The target was the ligand-binding domain of an AsnC/Lrp transcription regulator from Nitrosopumilus. Its site combined a helical face, running from Pro to Ser and rich in hydrophobic side chains, with a loop and a neighbouring β-strand. The binder was a nanobody, numbered sequentially along its chain rather than by an antibody scheme, and the target was numbered likewise.

Target sequence: MGVSYLLLTCAIHKNTEVANTIRKLSGVREAVPVHGAYDCIVKVEKSTPDDAIQFILSSIRPLDDIRNIITLHDAPPLIMKQNV

Starting nanobody: EVQLVESGGGTVQPGGSLRLSCEVSGTGFRIKYLGWDRQAPGKQRELVATISSSGTLYYADSVKGRFAISRDKDKNTVYLEMNNLKPEDTAVYYCDVAVYLLRTGYYRFSWGQGTQVTVSS

Backbone model:
Amino acid sequence: MGVSYLLLTCAIHKNTEVANTIRKLSGVREAVPVHGAYDCIVKVEKSTPDDAIQFILSSIRPLDDIRNIITLHDAPPLIMKQNV
Amino acid sequence: EVQLVESGGGTVQPGGSLRLSCEVSGTGFRIKYLGWDRQAPGKQRELVATISSSGTLYYADSVKGRFAISRDKDKNTVYLEMNNLKPEDTAVYYCDVAVYLLRTGYYRFSWGQGTQVTVSS
């Protein structure tokens, strides 16, 4: 089982509502409204990165009030190489 | 940045066919998934079909056997061949993409503005 983190931006004032909706979905471990560059952080458990992408497309993307989705899968070691 | 342009929507009679196209453009990313979702009036948006960078296909049960997704790797273009169209296929169809961003290592999900498909007798 792998863990993926979703960084969402939401319609204005909708981050708590979006987080509450997402938290109820199967496979979602956490969904937390936040302040800053993003409006919600979601933690998802899926077997592979491809399974996480499919879950996002089928279950997250269709939800109301989500403007942008960025995800991290099997994150590489921090500061392993400079960008090439 | 990722830019998506859908085309090919229109009005057809039941039993008719349409071919949707979506061109994905921009730099600094690799495409991982391409696909289509749709939203009918008063309905929730639903995933219709996807194709992964490795060629794995997915179809919603409601379109299996009638719709075919394909891609042109040279042009980063995804197609949806829609055959035997029914009134319940009437919807705005959105092109979706999941990309890997080369600079940051993040995956990003983007979608287009949609193209209308209307099936009416």
């Amino acid at each position: 089982m792998g863990v993926s983190y979703l960084l969402l931006t939401c319609a204005i004032h909708k981050n708590t509502e979006v987080a509450n909706t997402i938290r109820k979905l199967s496979g979602v471990r956490e969904a937390v409204p936040v302040h800053g560059a993003y409006d919600c952080i979601v933690k998802v458990e899926k077997s592979t990165p491809d399974d996480a992408i499919q879950f996002i497309l089928s279950s997250i993307r269709p939800l109301d009030d989500i403007r942008n989705i960025i995800t991290l899968h099997d994150a590489p070691p921090l500061i392993m190489k400079q960008n090439v | 940045e990722v830019q998506l342009v859908e085309s090919g929507g229109g009005t057809v009679q039941p039993g008719g066919s349409l071919r949707l196209s979506c061109e994905v453009s921009g730099t600094g990313f690799r495409i991982k998934y391409l696909g289509w979702d749709r939203q009918a009036p008063g309905k929730q948006r639903e995933l219709v079909a996807t194709i992964s960078s490795s060629g794995t296909l997915y179809y919603a049960d409601s379109v299996k056997g009638r719709f075919a997704i394909s891609r042109d790797k040279d042009k980063n273009t995804v197609y949806l061949e829609m055959n035997n169209l029914k009134p319940e296929d009437t919807a705005v169809y959105y092109c979706d993409v999941a990309v890997y961003l080369l600079r940051t290592g993040y995956y990003r999900f983007s979608w287009g503005q949609g193209t209308q498909v209307t099936v009416s007798s």

The helical part of the site spanned target Pro49 to Ser58, the loop included Arg61, and the strand ran from Arg67 to Leu72. Each round was compared with the working design, the best one up to that point. All structures were computer models, and every effect on binding was predicted from them, not measured.

## Round 1: position 108

The opening replacement was arginine 108 to phenylalanine, in the nanobody's CDR3 loop. The arginine only grazed target Ile69 and Ile70. The result was a predicted loss, and the variant could not be placed reliably on the target. Such light contact did little to explain the arginine's value.

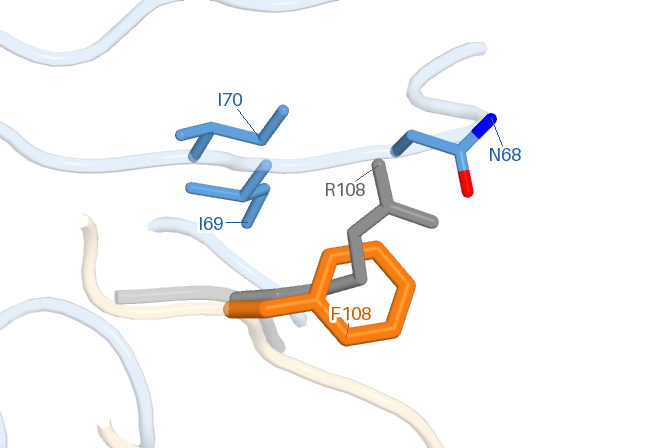
Close-up of arginine 108 to phenylalanine, with the old side chain gray, the new one orange, and target Asn68, Ile69 and Ile70 blue. Here and below, any dashes link polar atoms that lie close in one sampled model; the discussion ignores those that don't recur across predictions.

## Round 2: position 50

In CDR2, the replacement was threonine 50 to isoleucine. The threonine had hydrogen-bonded to target Gln54. A predicted loss followed, with no dependable model of the complex. Isoleucine may have given up that polar contact without supplying useful packing in return.

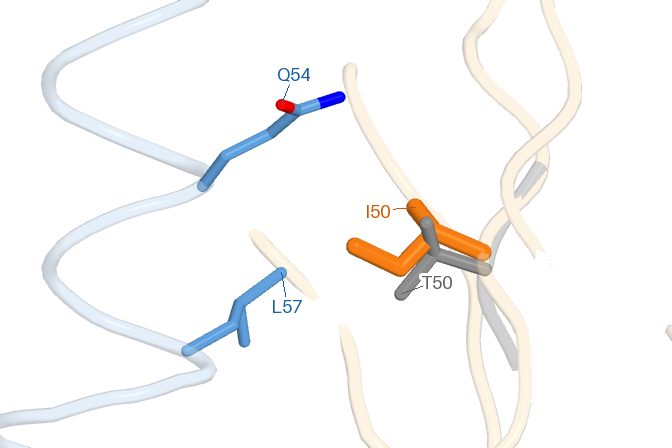
Threonine 50 to isoleucine is shown beside target Gln54 and Leu57.

## Round 3: position 32

Next came lysine 32 to tyrosine, in CDR1, where the lysine had no consistent target contact. Predicted binding was essentially unchanged, so the lysine stayed. The tyrosine lay against target Pro49, Asp50 and Ile53 and hydrogen-bonded to Asp50, while binder Gln44 and Ala98 also picked up contacts. Added contacts did not by themselves make a better design.

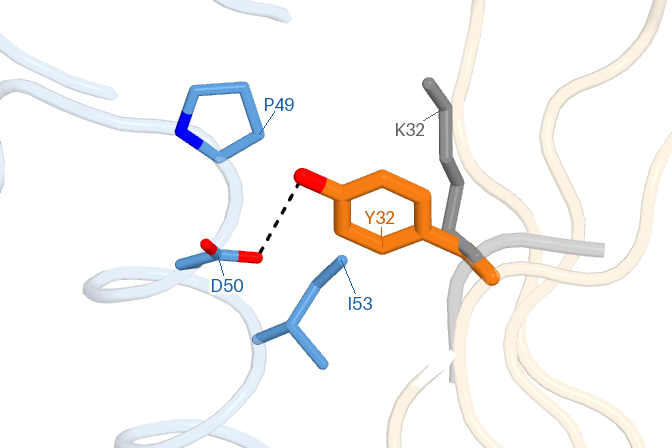
Lysine 32 to tyrosine is shown with target Pro49, Asp50 and Ile53.

## Round 4: position 109

This round changed CDR3 phenylalanine 109 to tyrosine. The phenylalanine rested among target Ile53, Ile56, Leu57, Ile69 and Thr71, and its backbone hydrogen-bonded to that of Ile69. It brought a predicted loss and left the binding geometry uncertain. The mostly hydrophobic space between helix and strand probably had little room for an added hydroxyl.

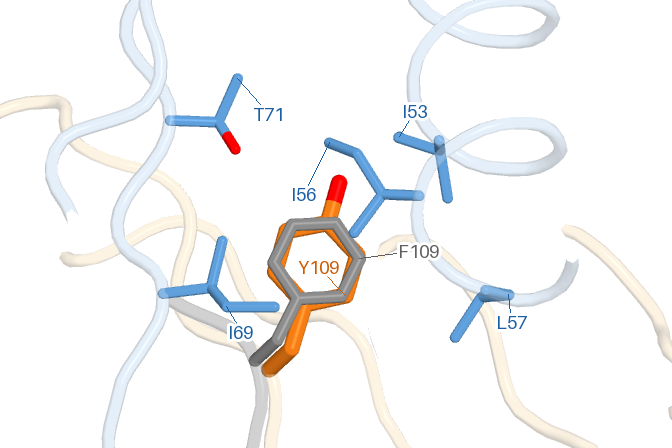
Phenylalanine 109 to tyrosine is shown among target Ile53, Ile56, Leu57, Ile69 and Thr71.

## Round 5: position 33

The replacement was tyrosine 33 to proline, at a CDR1 position that touched target Asp50, Ile53 and Leu57. Neither a gain nor a loss was predicted, and the tyrosine was retained. Proline made no lasting contact, but binder Leu34 reached Ile53 and Leu57, and binder Asp96 reached Leu57. These shifts may have made up for the missing ring.

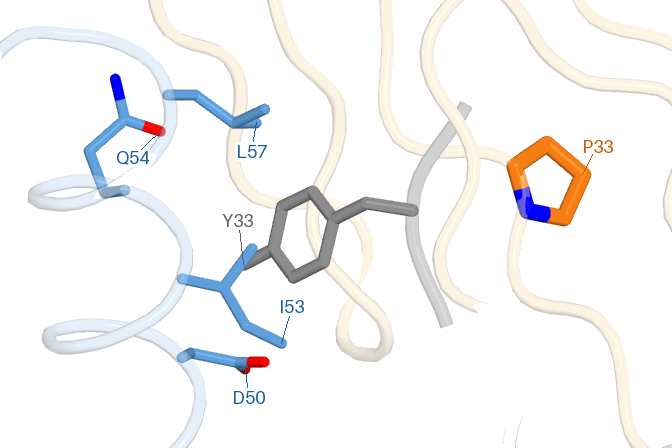
Tyrosine 33 to proline is shown with target Asp50, Ile53, Gln54 and Leu57.

## Round 6: positions 50 and 96

Two replacements came together: threonine 50 to methionine and, in CDR3, aspartate 96 to serine. The threonine had bonded to target Gln54, and the aspartate formed a salt bridge with target Arg61. The pair produced a predicted loss, without a convincing bound arrangement. Removing either polar interaction could have been responsible.

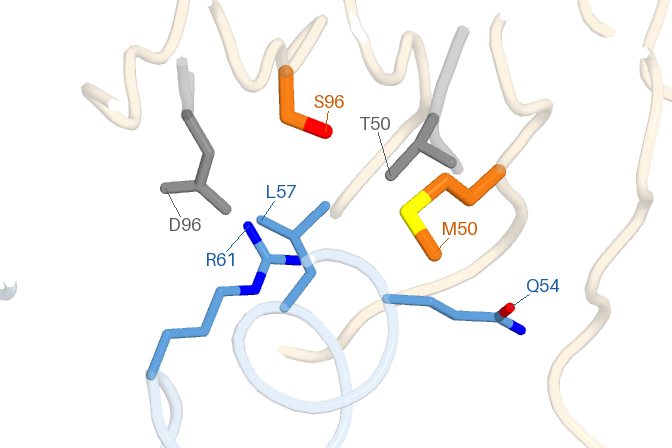
Threonine 50 to methionine and aspartate 96 to serine are shown with target Gln54, Leu57 and Arg61.

## Round 7: positions 107 and 109

Tyrosine 107 to valine was combined with phenylalanine 109 to leucine. In CDR3, Tyr107 touched target Ile53 and His73 and paired its backbone with Thr71, while Phe109 sat between the target's helix and strand. The outcome was a predicted loss, and the models did not settle on a complex. Losing the ring at 107 was a plausible cause, though leucine's own effect could not be separated.

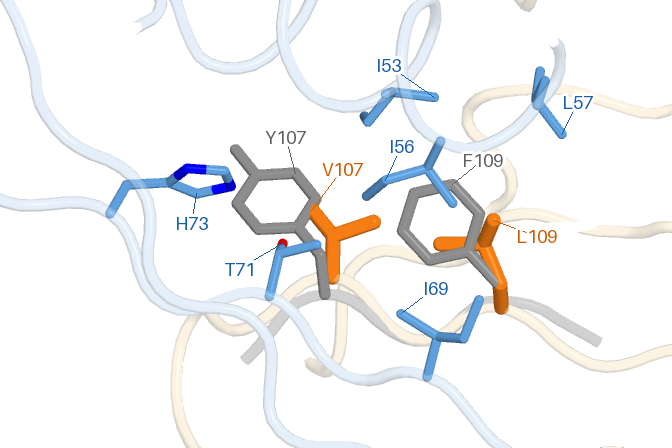
Tyrosine 107 to valine and phenylalanine 109 to leucine are shown with target Ile53, Ile56, Leu57, Ile69, Thr71 and His73.

## Round 8: position 106

The change here was tyrosine 106 to glutamate, at a CDR3 residue lying against target Ile70 and Leu72. The prediction hardly moved, and the working design stood. Glutamate touched the same residues, which suggested that this position did not need an aromatic ring.

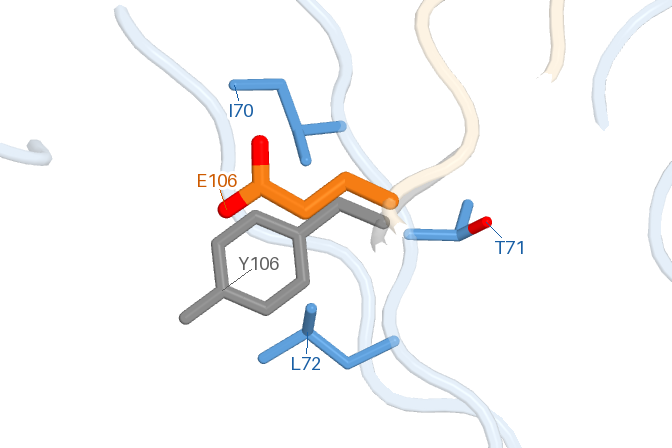
Tyrosine 106 to glutamate is shown beside target Ile70, Thr71 and Leu72.

## Round 9: position 96

Aspartate 96 to glutamine altered the binder's salt-bridge partner for target Arg61. This gave a predicted loss, with no trustworthy placement on the target. Glutamine could still form hydrogen bonds but was longer and uncharged. Along with the earlier serine variant, it suggested that the negative charge mattered.

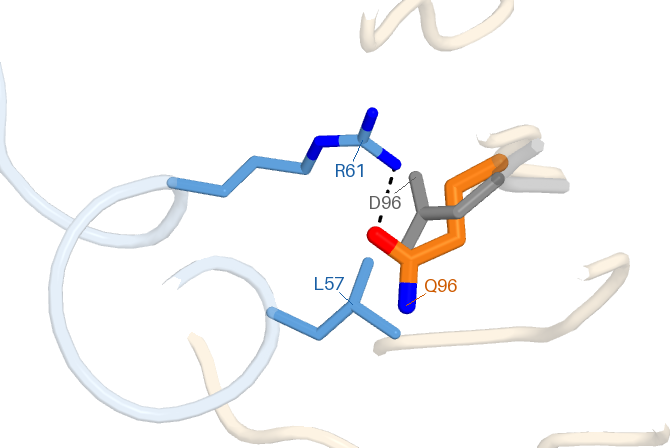
Aspartate 96 to glutamine is shown with target Leu57 and Arg61.

## Round 10: position 109

The replacement was phenylalanine 109 to valine, removing the ring that touched target Ile53, Ile56, Leu57, Ile69 and Thr71. A large predicted gain made this the new working design.

Valine kept the backbone bond to Ile69 but packed only against Ile56. Elsewhere, binder Tyr33 gained packing and a hydrogen bond with target Gln54. Framework Asp37 met target Arg61, while framework Arg45 stopped pressing against that like-charged residue. The smaller side chain probably let the whole nanobody seat better, and its β-branched shape suited strand pairing. Leucine, also smaller than phenylalanine, had been tested only alongside another replacement.

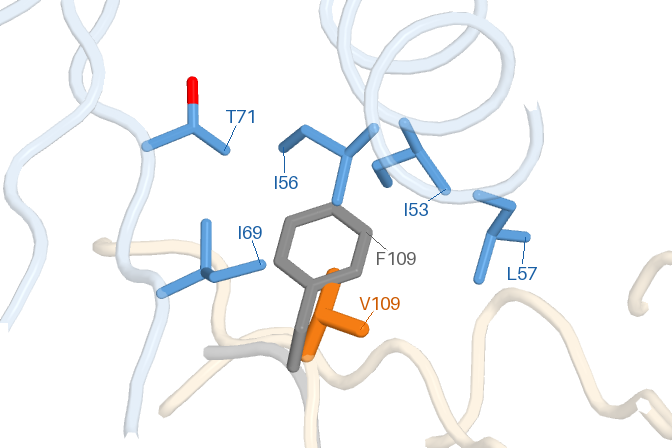
Phenylalanine 109 to valine is shown among target Ile53, Ile56, Leu57, Ile69 and Thr71.

## Round 11: position 108

With Val109 in place, arginine 108 to phenylalanine was tried again. The arginine now lay against target Ile70. This time the predicted loss was large. Phenylalanine touched both Asn68 and Ile70, and binder Asp96 added packing with Arg61, but binder Tyr107 lost its packing against Thr71. The ring may have disturbed how CDR3 lay along the strand.

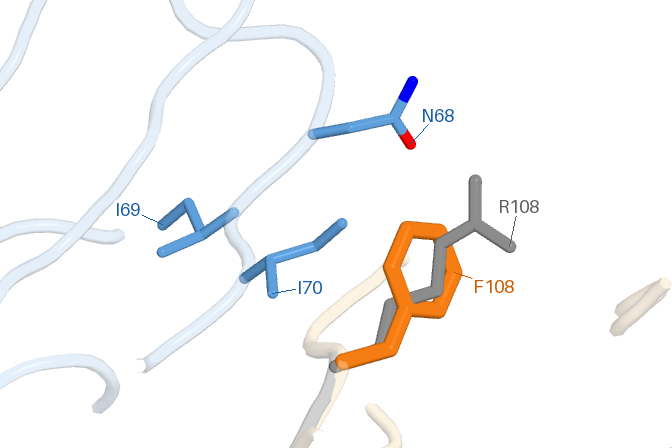
Arginine 108 to phenylalanine is shown beside target Asn68, Ile69 and Ile70.

## Round 12: position 98

In CDR3, alanine 98 to valine enlarged a residue that touched target Ile53. The comparison showed a predicted loss. Valine reached Leu57 as well, and binder Val109 gained contact with Ile69. However, binder Tyr33 parted from Gln54 and binder Asp37 from Arg61, undoing contacts gained in round 10. The extra bulk seemed to have pushed the nanobody out of its better seating.

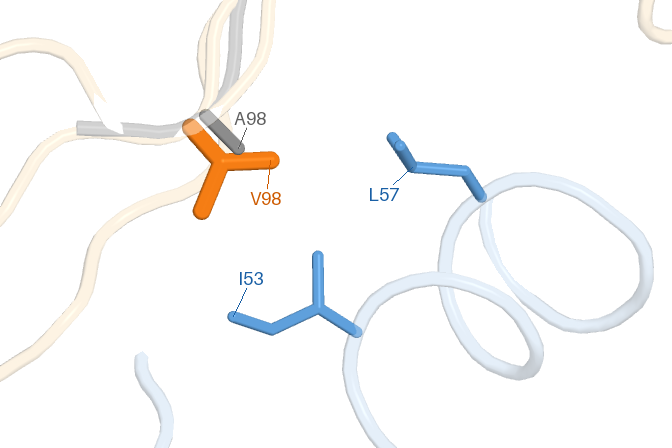
Alanine 98 to valine is shown with target Ile53 and Leu57.

## Round 13: position 107

Tyrosine 107 to phenylalanine removed only a hydroxyl. The tyrosine touched target Pro49, Ile53, Thr71 and His73, and its backbone bonded to that of Thr71. A large predicted loss resulted. Phenylalanine kept most of these contacts but no longer packed against Thr71, and the bond from binder Tyr33 to Gln54 disappeared. The hydroxyl may have helped position the ring, although the contacts did not fully explain so large an effect.

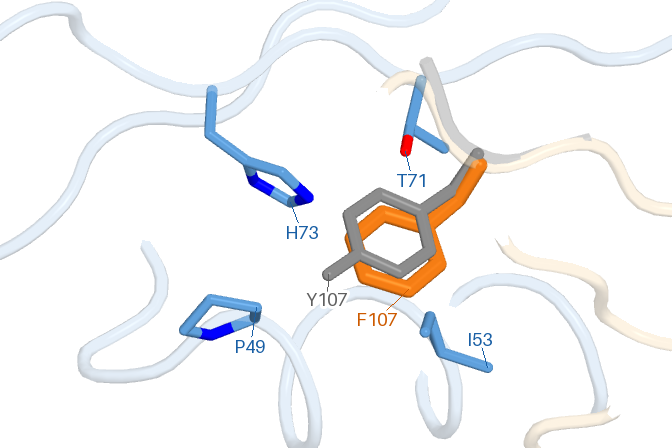
Tyrosine 107 to phenylalanine is shown with target Pro49, Ile53, Thr71 and His73.

## Round 14: position 32

Lysine 32 to tyrosine was revisited in the Val109 design, where the lysine just brushed target Asp50. It yielded a predicted gain and was carried forward.

As before, tyrosine covered Pro49, Asp50 and Ile53 and hydrogen-bonded to Asp50. Binder Thr50 and Ser53 gained hydrogen bonds to target Gln54 and Asp50, respectively, while framework Trp111 lost contact with target Ile66. The same replacement had been neutral in round 3, so its benefit probably depended on the seating that Val109 allowed.

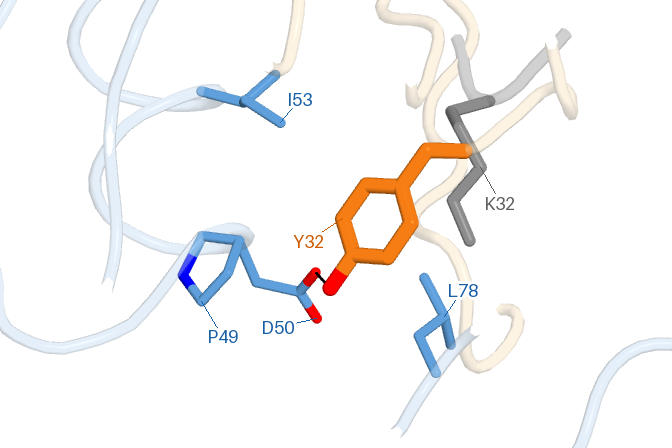
Lysine 32 to tyrosine is shown with target Pro49, Asp50, Ile53 and Leu78.

## Round 15: position 108

Arginine 108 to phenylalanine was now tested with both Tyr32 and Val109 present. The arginine still rested on target Ile70. Once more there was a large predicted loss. The ring touched Asn68 and Ile70, but binder Tyr33 lost its contacts with Gln54, and binder Ser53 its bond to Asp50. A local addition on the strand had apparently come at the expense of fit along the helix.

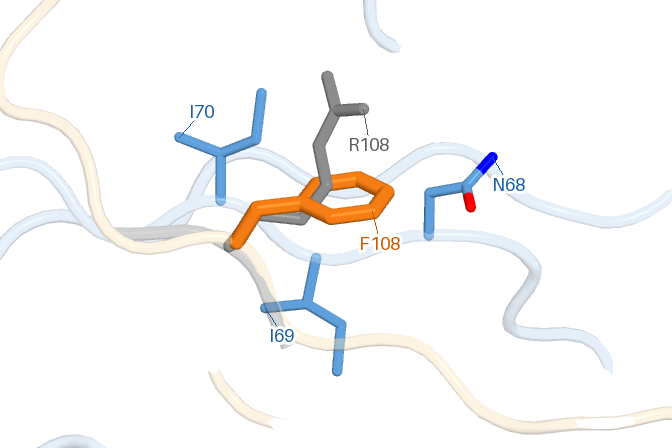
Arginine 108 to phenylalanine is shown next to target Asn68, Ile69 and Ile70.

## Round 16: positions 50 and 106

Threonine 50 to tyrosine was paired with tyrosine 106 to asparagine. Thr50 had hydrogen-bonded to target Gln54, and Tyr106 had touched target Ile70 and Leu72. Together they gave a predicted gain, and both entered the working design.

Tyr50 lay against Gln54 and Leu57, perhaps offering a broad packing surface that isoleucine and methionine had lacked. Asn106 stayed near Leu72 and hydrogen-bonded to the backbone of Thr71. Binder Tyr32 and Tyr33 added bonds to Asp50, and Tyr107 added one to Thr71, although Tyr107 left Ile53 and binder Ser53 lost its bond to Asp50. Neither replacement was tested alone, so the credit could not be divided.

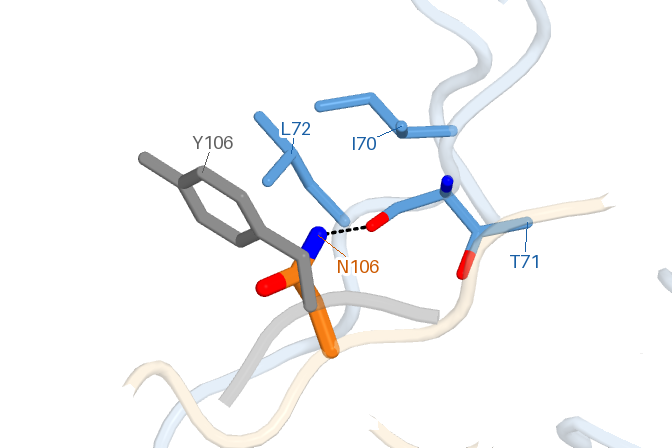
Tyrosine 106 to asparagine is shown beside target Ile70, Thr71 and Leu72.

## What the predictions favored

The best design carried Tyr32, Tyr50, Asn106 and Val109. It showed a large predicted gain over the start, and its interface was modelled with confidence.

Final nanobody: EVQLVESGGGTVQPGGSLRLSCEVSGTGFRIYYLGWDRQAPGKQRELVAYISSSGTLYYADSVKGRFAISRDKDKNTVYLEMNNLKPEDTAVYYCDVAVYLLRTGNYRVSWGQGTQVTVSS

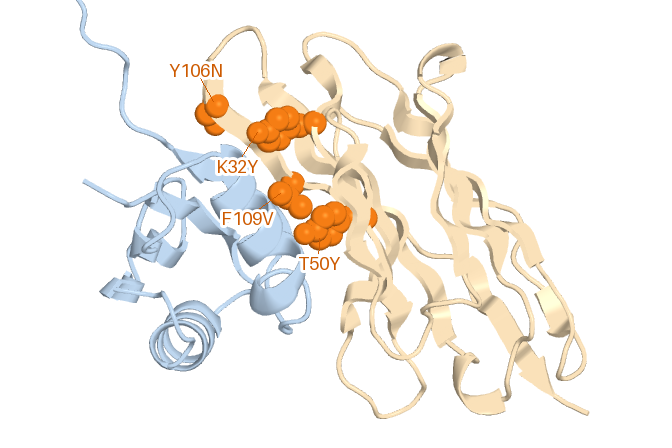
The final complex is shown with the target pale blue, the binder pale orange, and side chains that differ from the start as orange spheres.

Along the target strand, the predictions favored backbone pairing from binder positions 107 and 109 to Thr71 and Ile69. They preferred tyrosine at 107, arginine at 108 and a compact valine at 109, with polar residues accepted at 106. Against the helix, they favored tyrosines at 32, 33 and 50, which together combined packing with hydrogen bonds to Asp50 and Gln54, although Tyr33 had been dispensable in the starting design. Alanine suited position 98, and framework Leu47 covered target Leu57 and Ser58. At the target loop, binder Asp37 and Asp96 formed salt bridges with Arg61, Arg45 paired with Asp64, and Trp111 added packing.

The predictions argued against bulk at 98 and 109, phenylalanine at 107 or 108, isoleucine at 50 and neutralizing Asp96. Overall, they favored side chains that let the nanobody meet helix, loop and strand together over those that merely added local contact.